# Nanobody mutations against a Fibrella PKD domain protein

The target is a PKD domain containing protein from Fibrella.

Target sequence (possibly a single domain of the protein): MKQLFALLLLLYSTTGCEPFNLERKNFADCKAPSATVATTVNRLQVNATLTNPNQEFRTIEWDFGDGRSLPQVGTKAAYLYDRPGTYTVRAKLTTVCSQTTTASRTVSVTE

Starting nanobody, numbered sequentially along the chain: QVQLVESGGGLVQPGRSLRLSCAASGYSLSEYGTAWYRQAPGKQRELVASITDFGYTNYADSVKGRFTISRDNGKNTVYLQMNSLKPEDTAVYYCNVGGPRYWGQGTQVTVSS

The predicted pose of the binder on its target:
Amino acid sequence: MKQLFALLLLLYSTTGCEPFNLERKNFADCKAPSATVATTVNRLQVNATLTNPNQEFRTIEWDFGDGRSLPQVGTKAAYLYDRPGTYTVRAKLTTVCSQTTTASRTVSVTE
Amino acid sequence: QVQLVESGGGLVQPGRSLRLSCAASGYSLSEYGTAWYRQAPGKQRELVASITDFGYTNYADSVKGRFTISRDNGKNTVYLQMNSLKPEDTAVYYCNVGGPRYWGQGTQVTVSS
Repeated sequence: MKQLFALLLLLYSTTGCEPFNLERKNFADCKAPSATVATTVNRLQVNATLTNPNQEFRTIEWDFGDGRSLPQVGTKAAYLYDRPGTYTVRAKLTTVCSQTTTASRTVSVTE
Repeated sequence: QVQLVESGGGLVQPGRSLRLSCAASGYSLSEYGTAWYRQAPGKQRELVASITDFGYTNYADSVKGRFTISRDNGKNTVYLQMNSLKPEDTAVYYCNVGGPRYWGQGTQVTVSS
């Protein structure tokens, strides 16, 4: 309730004025995102892992490069391809500062 | 081997709440991000809410402030608490973990008076 939050804010005003537990980031310290994609392949299945991330990303979205995948989230993802072939596995990384980059790895899968 | 079972859907009146569950077997939810998707008739599946293995949550604009995703690693289960339901929330809801091949049959949510 907004009025209850306003009363709590007045009680805390000696050190700050924020009524919420907002994640406070020093934007002068925003780092460009980086990480590596590691994969393991077992026939048509690929397991992908984000390795050496330079920070905890707000979003990690995976695309397995066959035009059929919906976004997956998190530092690990797995995908079972319909057909053998060579595909590019991509991880789109977004920081809490809304910076983005894409890390990728090419995989070859067989039946 | 990997199975996801969604449950908790139903027919409810506008303004009411439902809690959906996604129970996983064959792998550990603590090692993967999990997302809830929904598909209304005649529409493509859309992302509703997600939680990464770092614990960051993200929501579609249409559900922010009304829906909450959470997980219980001890039960290997992810939840979607849906409050203040509206008719436009009517859809089949699916959870997904780690890949598009790991879908359950979904659970129907119908919001109508």

All structures and outcomes here are model predictions, and none has been tested by experiment.

## The CDR loops across the target surface

What happens when the starting nanobody, our first reference, takes N58Y/G99E in CDR2 and CDR3?

Result: Computed binding goes down sharply. In the reference, binder Asn58 hydrogen-bonds to the backbone of target Arg58, and the backbone of binder Gly99 bonds to target Gln72. The candidate cannot be placed on the target with confidence. Either the bulky ring or the new charge could be responsible, and both mutations are dropped.

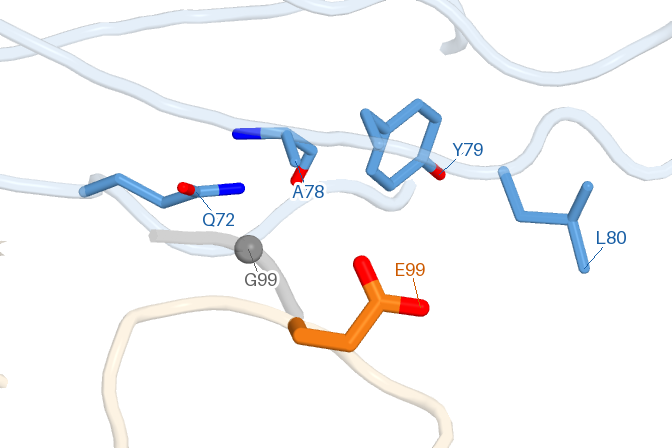
G99E near target Gln72, Ala78, Tyr79 and Leu80, with the old side chain in gray, the new one in orange and target residues in blue. The close-ups each come from a single predicted structure, whose polar contacts are dashed; the text follows the consensus of the predictions, so the two can differ.

How does G33S, in CDR1, fare on its own?

Result: The modelled interface deteriorates badly. Binder Gly33 only grazes target Val73 and Gly74, and the serine candidate yields no reliable complex. Such light contacts do not explain why a small side chain costs so much in this background. The reference stays.

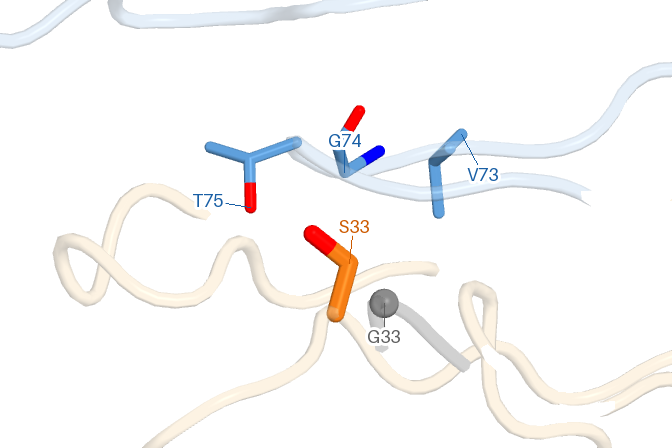
G33S beside target Val73, Gly74 and Thr75.

What about E31D/G33F/T52S, spread over CDR1 and CDR2?

Result: This candidate comes out far behind in the prediction and is discarded. In the reference, binder Glu31 forms a salt bridge with target Lys76, while binder Thr52 just brushes target Arg58. Aspartate shortens the reach of the acid, and phenylalanine may crowd target Val73 and Gly74. With no trustworthy placement, the blame cannot be divided.

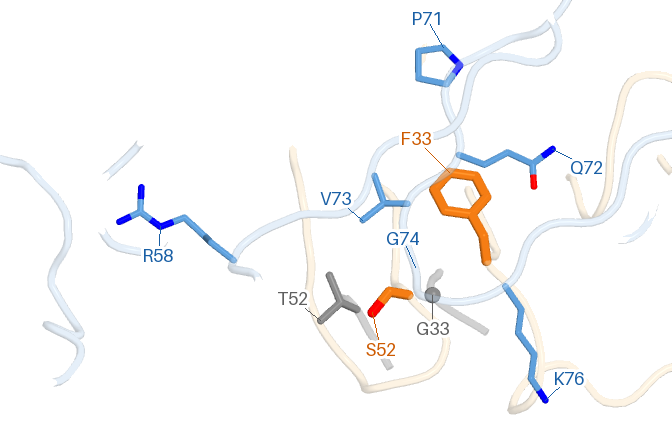
G33F/T52S with target Arg58, Pro71, Gln72, Val73, Gly74 and Lys76.

What does T52L/F54Y do within CDR2?

Result: Computed binding goes up. Where binder Thr52 hardly reached the target, Leu52 rests against target Thr59, Ile60 and Val73, a largely nonpolar patch suited to its branched hydrocarbon. Binder Tyr54 keeps the phenylalanine's contacts with target Glu56, Ile60 and Thr75, and adds both contact with target Phe57 and a hydrogen bond to its backbone. Binder Pro100 also settles against target Ala78. Either mutation could supply the gain, and both enter the new reference.

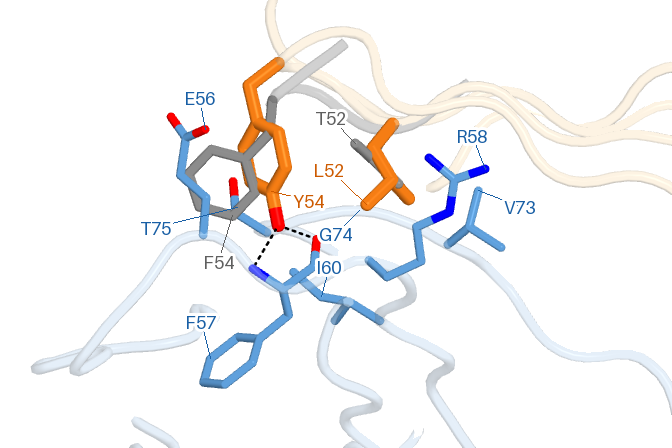
T52L/F54Y among target Glu56, Phe57, Arg58, Ile60, Val73, Gly74 and Thr75.

## CDR1 and CDR3 around target Lys76 and Ala78

What follows from Y32L in CDR1?

Result: The mutation is predicted to be harmful. Binder Tyr32 lies against target Lys76, whereas leucine scarcely reaches it. A broad aromatic face probably supports the long lysine side chain better than a shorter aliphatic group can. Tyr32 is retained.

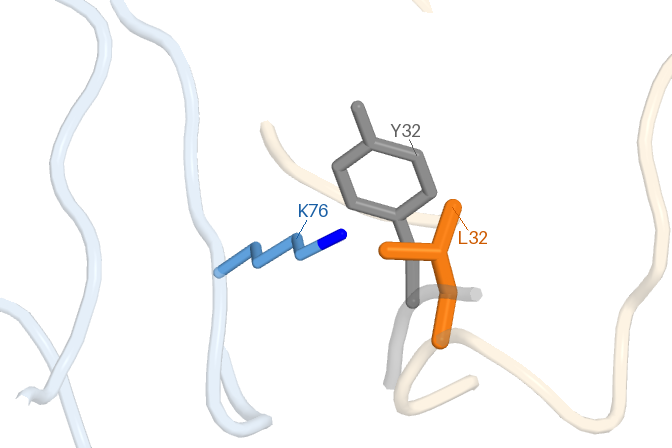
Y32L next to target Lys76.

How does the design respond to S28T, also in CDR1?

Result: Computed binding is essentially unchanged. Neither serine nor threonine at binder position 28 makes a lasting contact with the target, so the extra methyl group has little to act on. Binder Pro100 loses its contact with target Ala78 at no evident cost. The reference is left as it was.

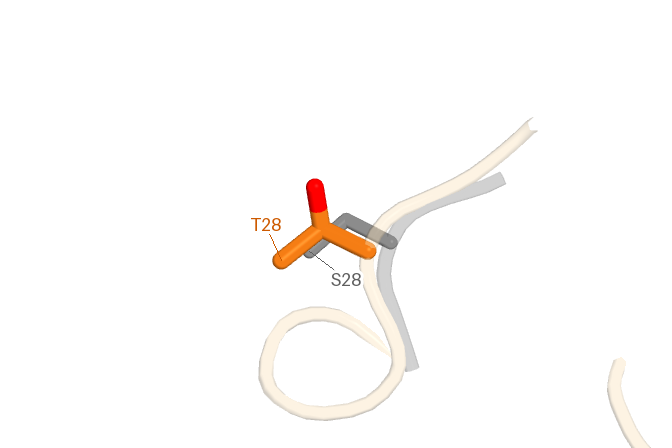
S28T, with no target residue close enough to be drawn.

What is the effect of G99Y in CDR3?

Result: It is predicted to be harmless, though no help. Binder Gly99 now only skims target Gln72 and Ala78. Tyrosine lies against target Gln45 and Ala78 and hydrogen-bonds to Gln45, while binder Pro100 meets target Gln72. A large side chain fits here, but the added contacts bring no net gain, and the mutation is not adopted.

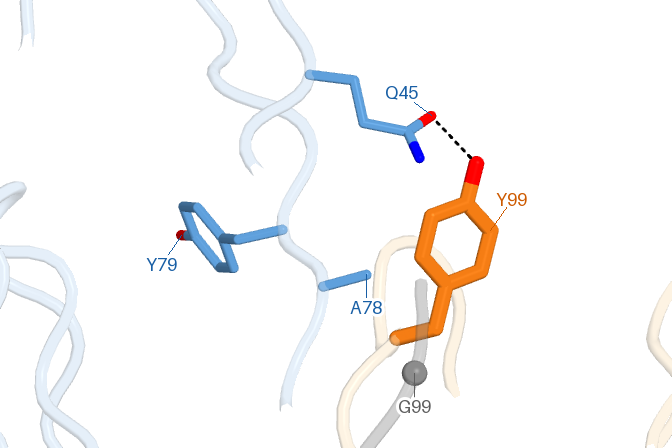
G99Y with target Gln45, Ala78 and Tyr79.

Where does G33D/G98A, in CDR1 and CDR3, leave the design?

Result: It comes out behind in the prediction. Binder Asp33 gains contact with target Gly74 and a hydrogen bond to the backbone of target Thr75. However, the backbone bond from binder Gly98 to target Ala78 disappears, and Ala98 only grazes target Lys76. Binder Leu52 also lets go of target Thr59, Ile60 and Val73. These losses plausibly outweigh the gains, though neither mutation can be singled out. Both are rejected.

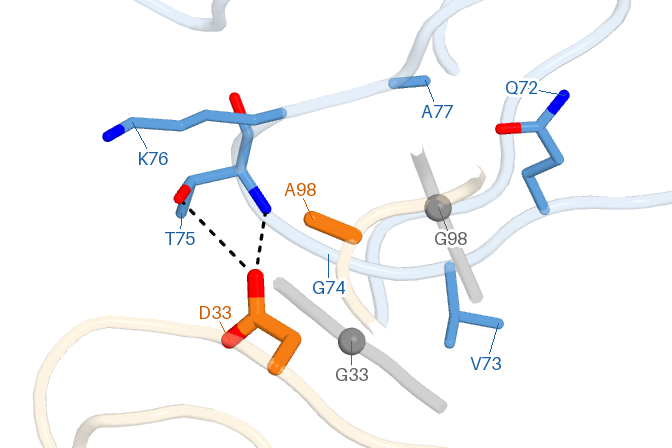
G33D/G98A along target Gln72, Val73, Gly74, Thr75, Lys76 and Ala77.

## CDR2 and its neighbors along target Glu56 to Ile60 and Val73 to Thr75

How does Y54R, in CDR2, compare with the reference?

Result: Computed binding goes down steeply, and no dependable complex emerges. Binder Tyr54 lies against target Glu56, Phe57, Ile60 and Thr75 and bonds to the Phe57 backbone. Arginine could in principle pair with Glu56, but this site seems to prefer a rigid aromatic ring to a flexible charged chain. Tyr54 stays.

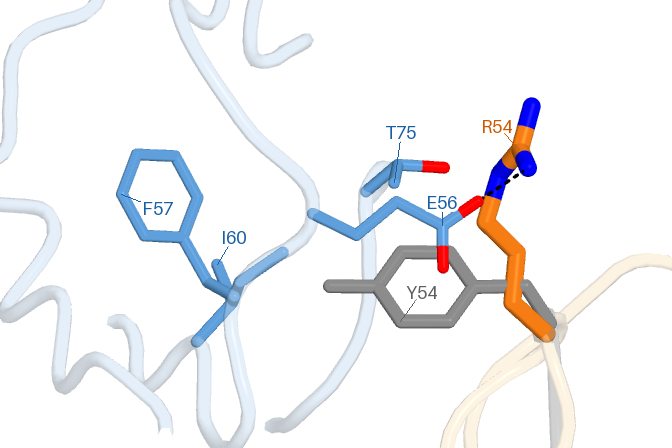
Y54R with target Glu56, Phe57, Ile60 and Thr75.

What happens with Y32S/N58I, in CDR1 and CDR2?

Result: The modelled interface deteriorates severely, leaving the nanobody's placement uncertain. Serine removes the ring that binder Tyr32 sets against target Lys76. Isoleucine lacks the amide with which binder Asn58 can bond to the backbone of target Arg58. The first loss echoes Y32L, but the second may matter too. Neither mutation is kept.

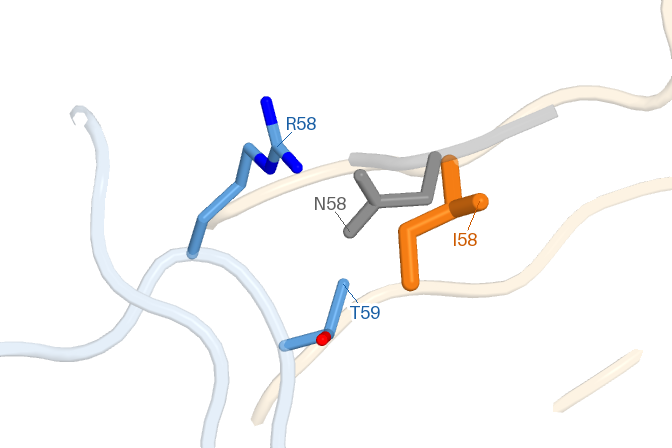
N58I beside target Arg58 and Thr59.

What comes of combining S28T/G33S/D53E across CDR1 and CDR2?

Result: The candidate comes out ahead in the prediction and becomes the reference. Binder Ser33 now sits against target Val73 and hydrogen-bonds to its backbone, a natural role for a small hydroxyl side chain. Binder Glu53 preserves what aspartate did, contacting target Gly74 and Thr75 and bonding to both the backbone and side chain of Thr75. Binder Thr28 remains off the interface. Meanwhile, binder Leu52 loses target Thr59 and Ile60, and binder Tyr54 loses Ile60.

G33S alone was very harmful in the starting design's prediction, so its effect appears to depend on its surroundings, perhaps Leu52 or the longer Glu53. S28T alone was neutral, which points toward the other mutations without separating them.

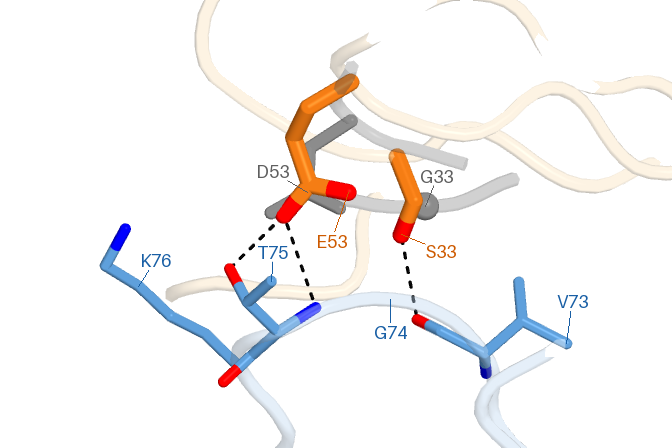
G33S/D53E with target Val73, Gly74, Thr75 and Lys76.

What does Y54E/N58Y do in CDR2?

Result: Computed binding goes down by a wide margin, and the nanobody adopts a different orientation. Binder Tyr54 had been lying against target Glu56 and Phe57, with a bond to the Phe57 backbone, but Glu54 forms a salt bridge with target Lys76. Binder position 58 trades a hydrogen bond to target Arg58 for contact with target Val73. Repulsion from Glu56 might contribute to the move, although N58Y also appeared in an earlier poor candidate. The reference stands.

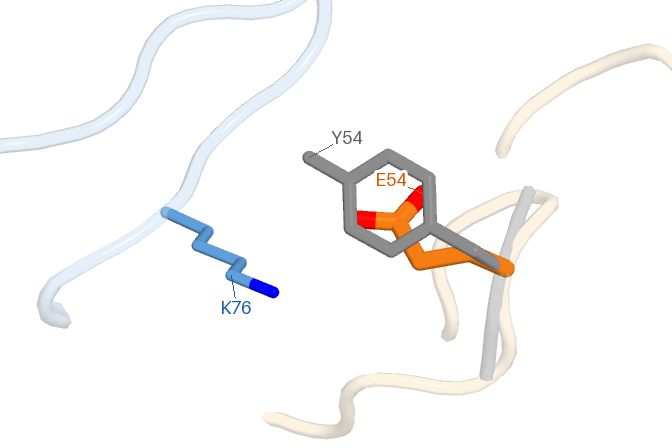
Y54E and target Lys76, with the previous binder overlaid on the candidate's placement.

## The interface rim and the patch around target Val73

How does P100Y, in CDR3, turn out?

Result: The modelled interface improves, and Tyr100 joins the reference. Neither proline nor tyrosine at this binder position holds a steady contact with the target, so direct contacts do not explain the gain. Proline restricts the backbone, and replacing it may let neighboring CDR3 residues settle more favorably.

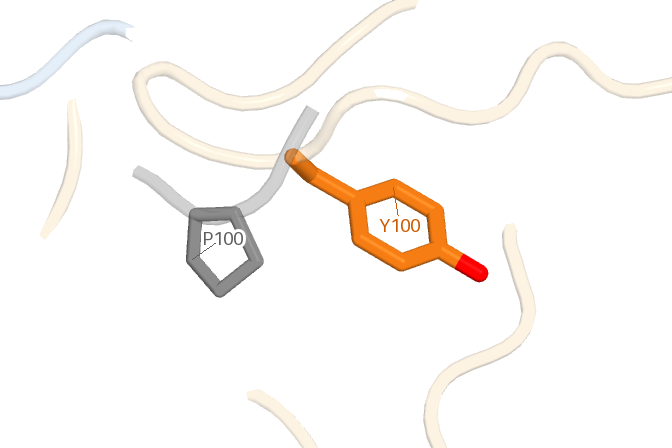
P100Y, with no target residue near enough to be shown.

What happens when Y32T/E53Q/G98R alters all three CDRs?

Result: The combination is predicted to be very harmful, and gives no credible arrangement on the target. Threonine takes the binder's Tyr32 ring away from target Lys76. Glutamine removes the charge of binder Glu53, which may weaken its hydrogen bonds to target Thr75. Arginine puts bulk and positive charge where binder Gly98 lightly touches target Val73 and Lys76. Any of these could hurt, and none is carried forward.

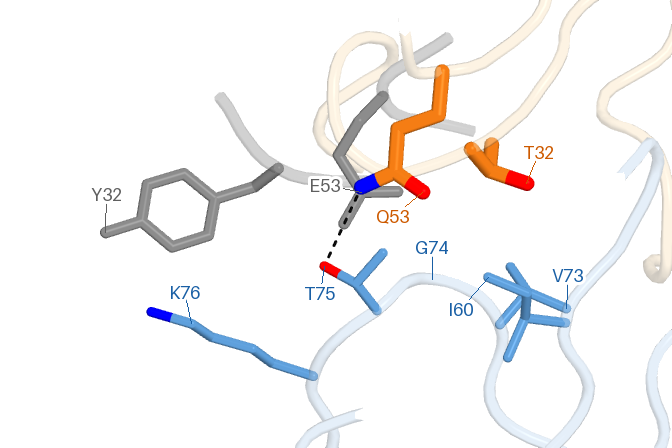
Y32T/E53Q with target Ile60, Val73, Gly74, Thr75 and Lys76.

What is the effect of S33I in CDR1?

Result: The candidate falls far behind in the prediction, with no convincing complex. Binder Ser33 touches target Val73 and bonds to its backbone. Isoleucine cannot make that side-chain bond, and its branched bulk may be too much for the space. Ser33 is retained.

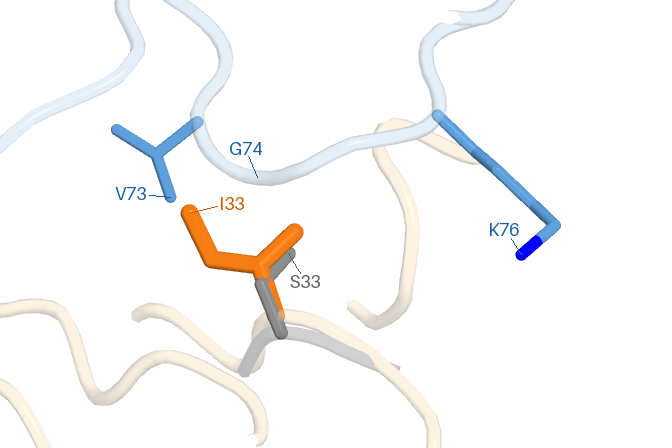
S33I near target Val73, Gly74 and Lys76, with the candidate overlaid on the reference's placement.

What does L52T do, returning this CDR2 position to its starting residue?

Result: Computed binding goes down. In the current reference, binder Leu52 contacts target Thr59 and Val73, whereas threonine only brushes target Arg58. Binder Asn58 picks up contact with Thr59, apparently too little to compensate. This lone reversal shows that Leu52 contributes in the present background, probably through its longer nonpolar reach, and it is kept.

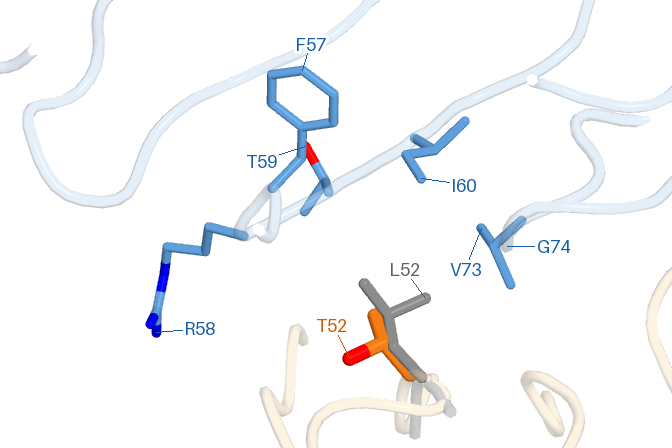
L52T among target Phe57, Arg58, Thr59, Ile60, Val73 and Gly74.

## What this target wants from a binder

The best design carries S28T/G33S/T52L/D53E/F54Y/P100Y. It comes out far ahead of the start in the prediction, with a confidently modelled interface.

Its sequence: QVQLVESGGGLVQPGRSLRLSCAASGYTLSEYSTAWYRQAPGKQRELVASILEYGYTNYADSVKGRFTISRDNGKNTVYLQMNSLKPEDTAVYYCNVGGYRYWGQGTQVTVSS

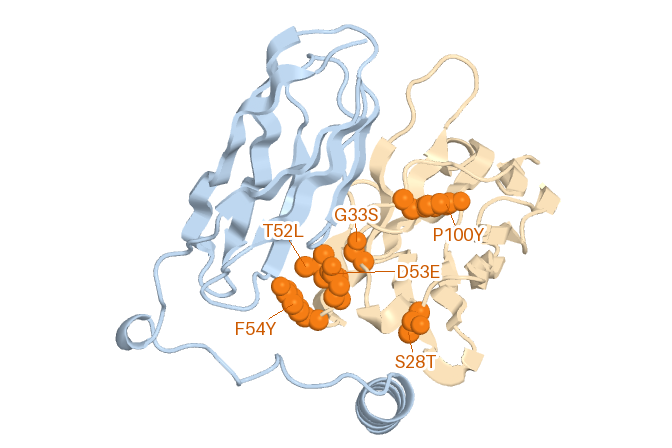
The whole final complex, with the target in pale blue, the binder in pale orange and side chains that differ from the start as orange spheres.

Around target Val73 to Lys76, the predictions favor an aromatic ring at binder position 32 against Lys76, and a nonpolar leucine at 52 reaching Val73 and Thr59. An acid at binder position 53 hydrogen-bonds to target Thr75. A small serine at binder position 33 bonds to the Val73 backbone, but was favored only alongside other mutations.

Along target Glu56 to Arg58, the predictions favor an aromatic residue at binder position 54. Candidates that replaced binder Asn58, a hydrogen-bond partner of target Arg58, all fared poorly, though each had another mutation. In CDR3, tyrosine is favored over proline at 100, for reasons the contacts leave open.

Other binder contacts were never varied, so their ideal side chains are unknown. Tyr56 meets target Phe57, Arg58 and Val96, Ser50 meets Val73, and the Thr57 backbone bonds to Arg58. Arg101 reaches target Gln45, Ala78 and Leu80. Framework Tyr37, Arg45 and Trp103 gather around target Leu70, with Tyr37 also bonding to the Pro71 backbone.

The predictions argue against bulky hydrophobic residues at binder position 33, charged residues at 54, and smaller residues at 32 or 52. Glycine is the cautious choice at 98, where replacements were tried only in combination. Extra contacts, as with Tyr99, do not by themselves raise computed binding.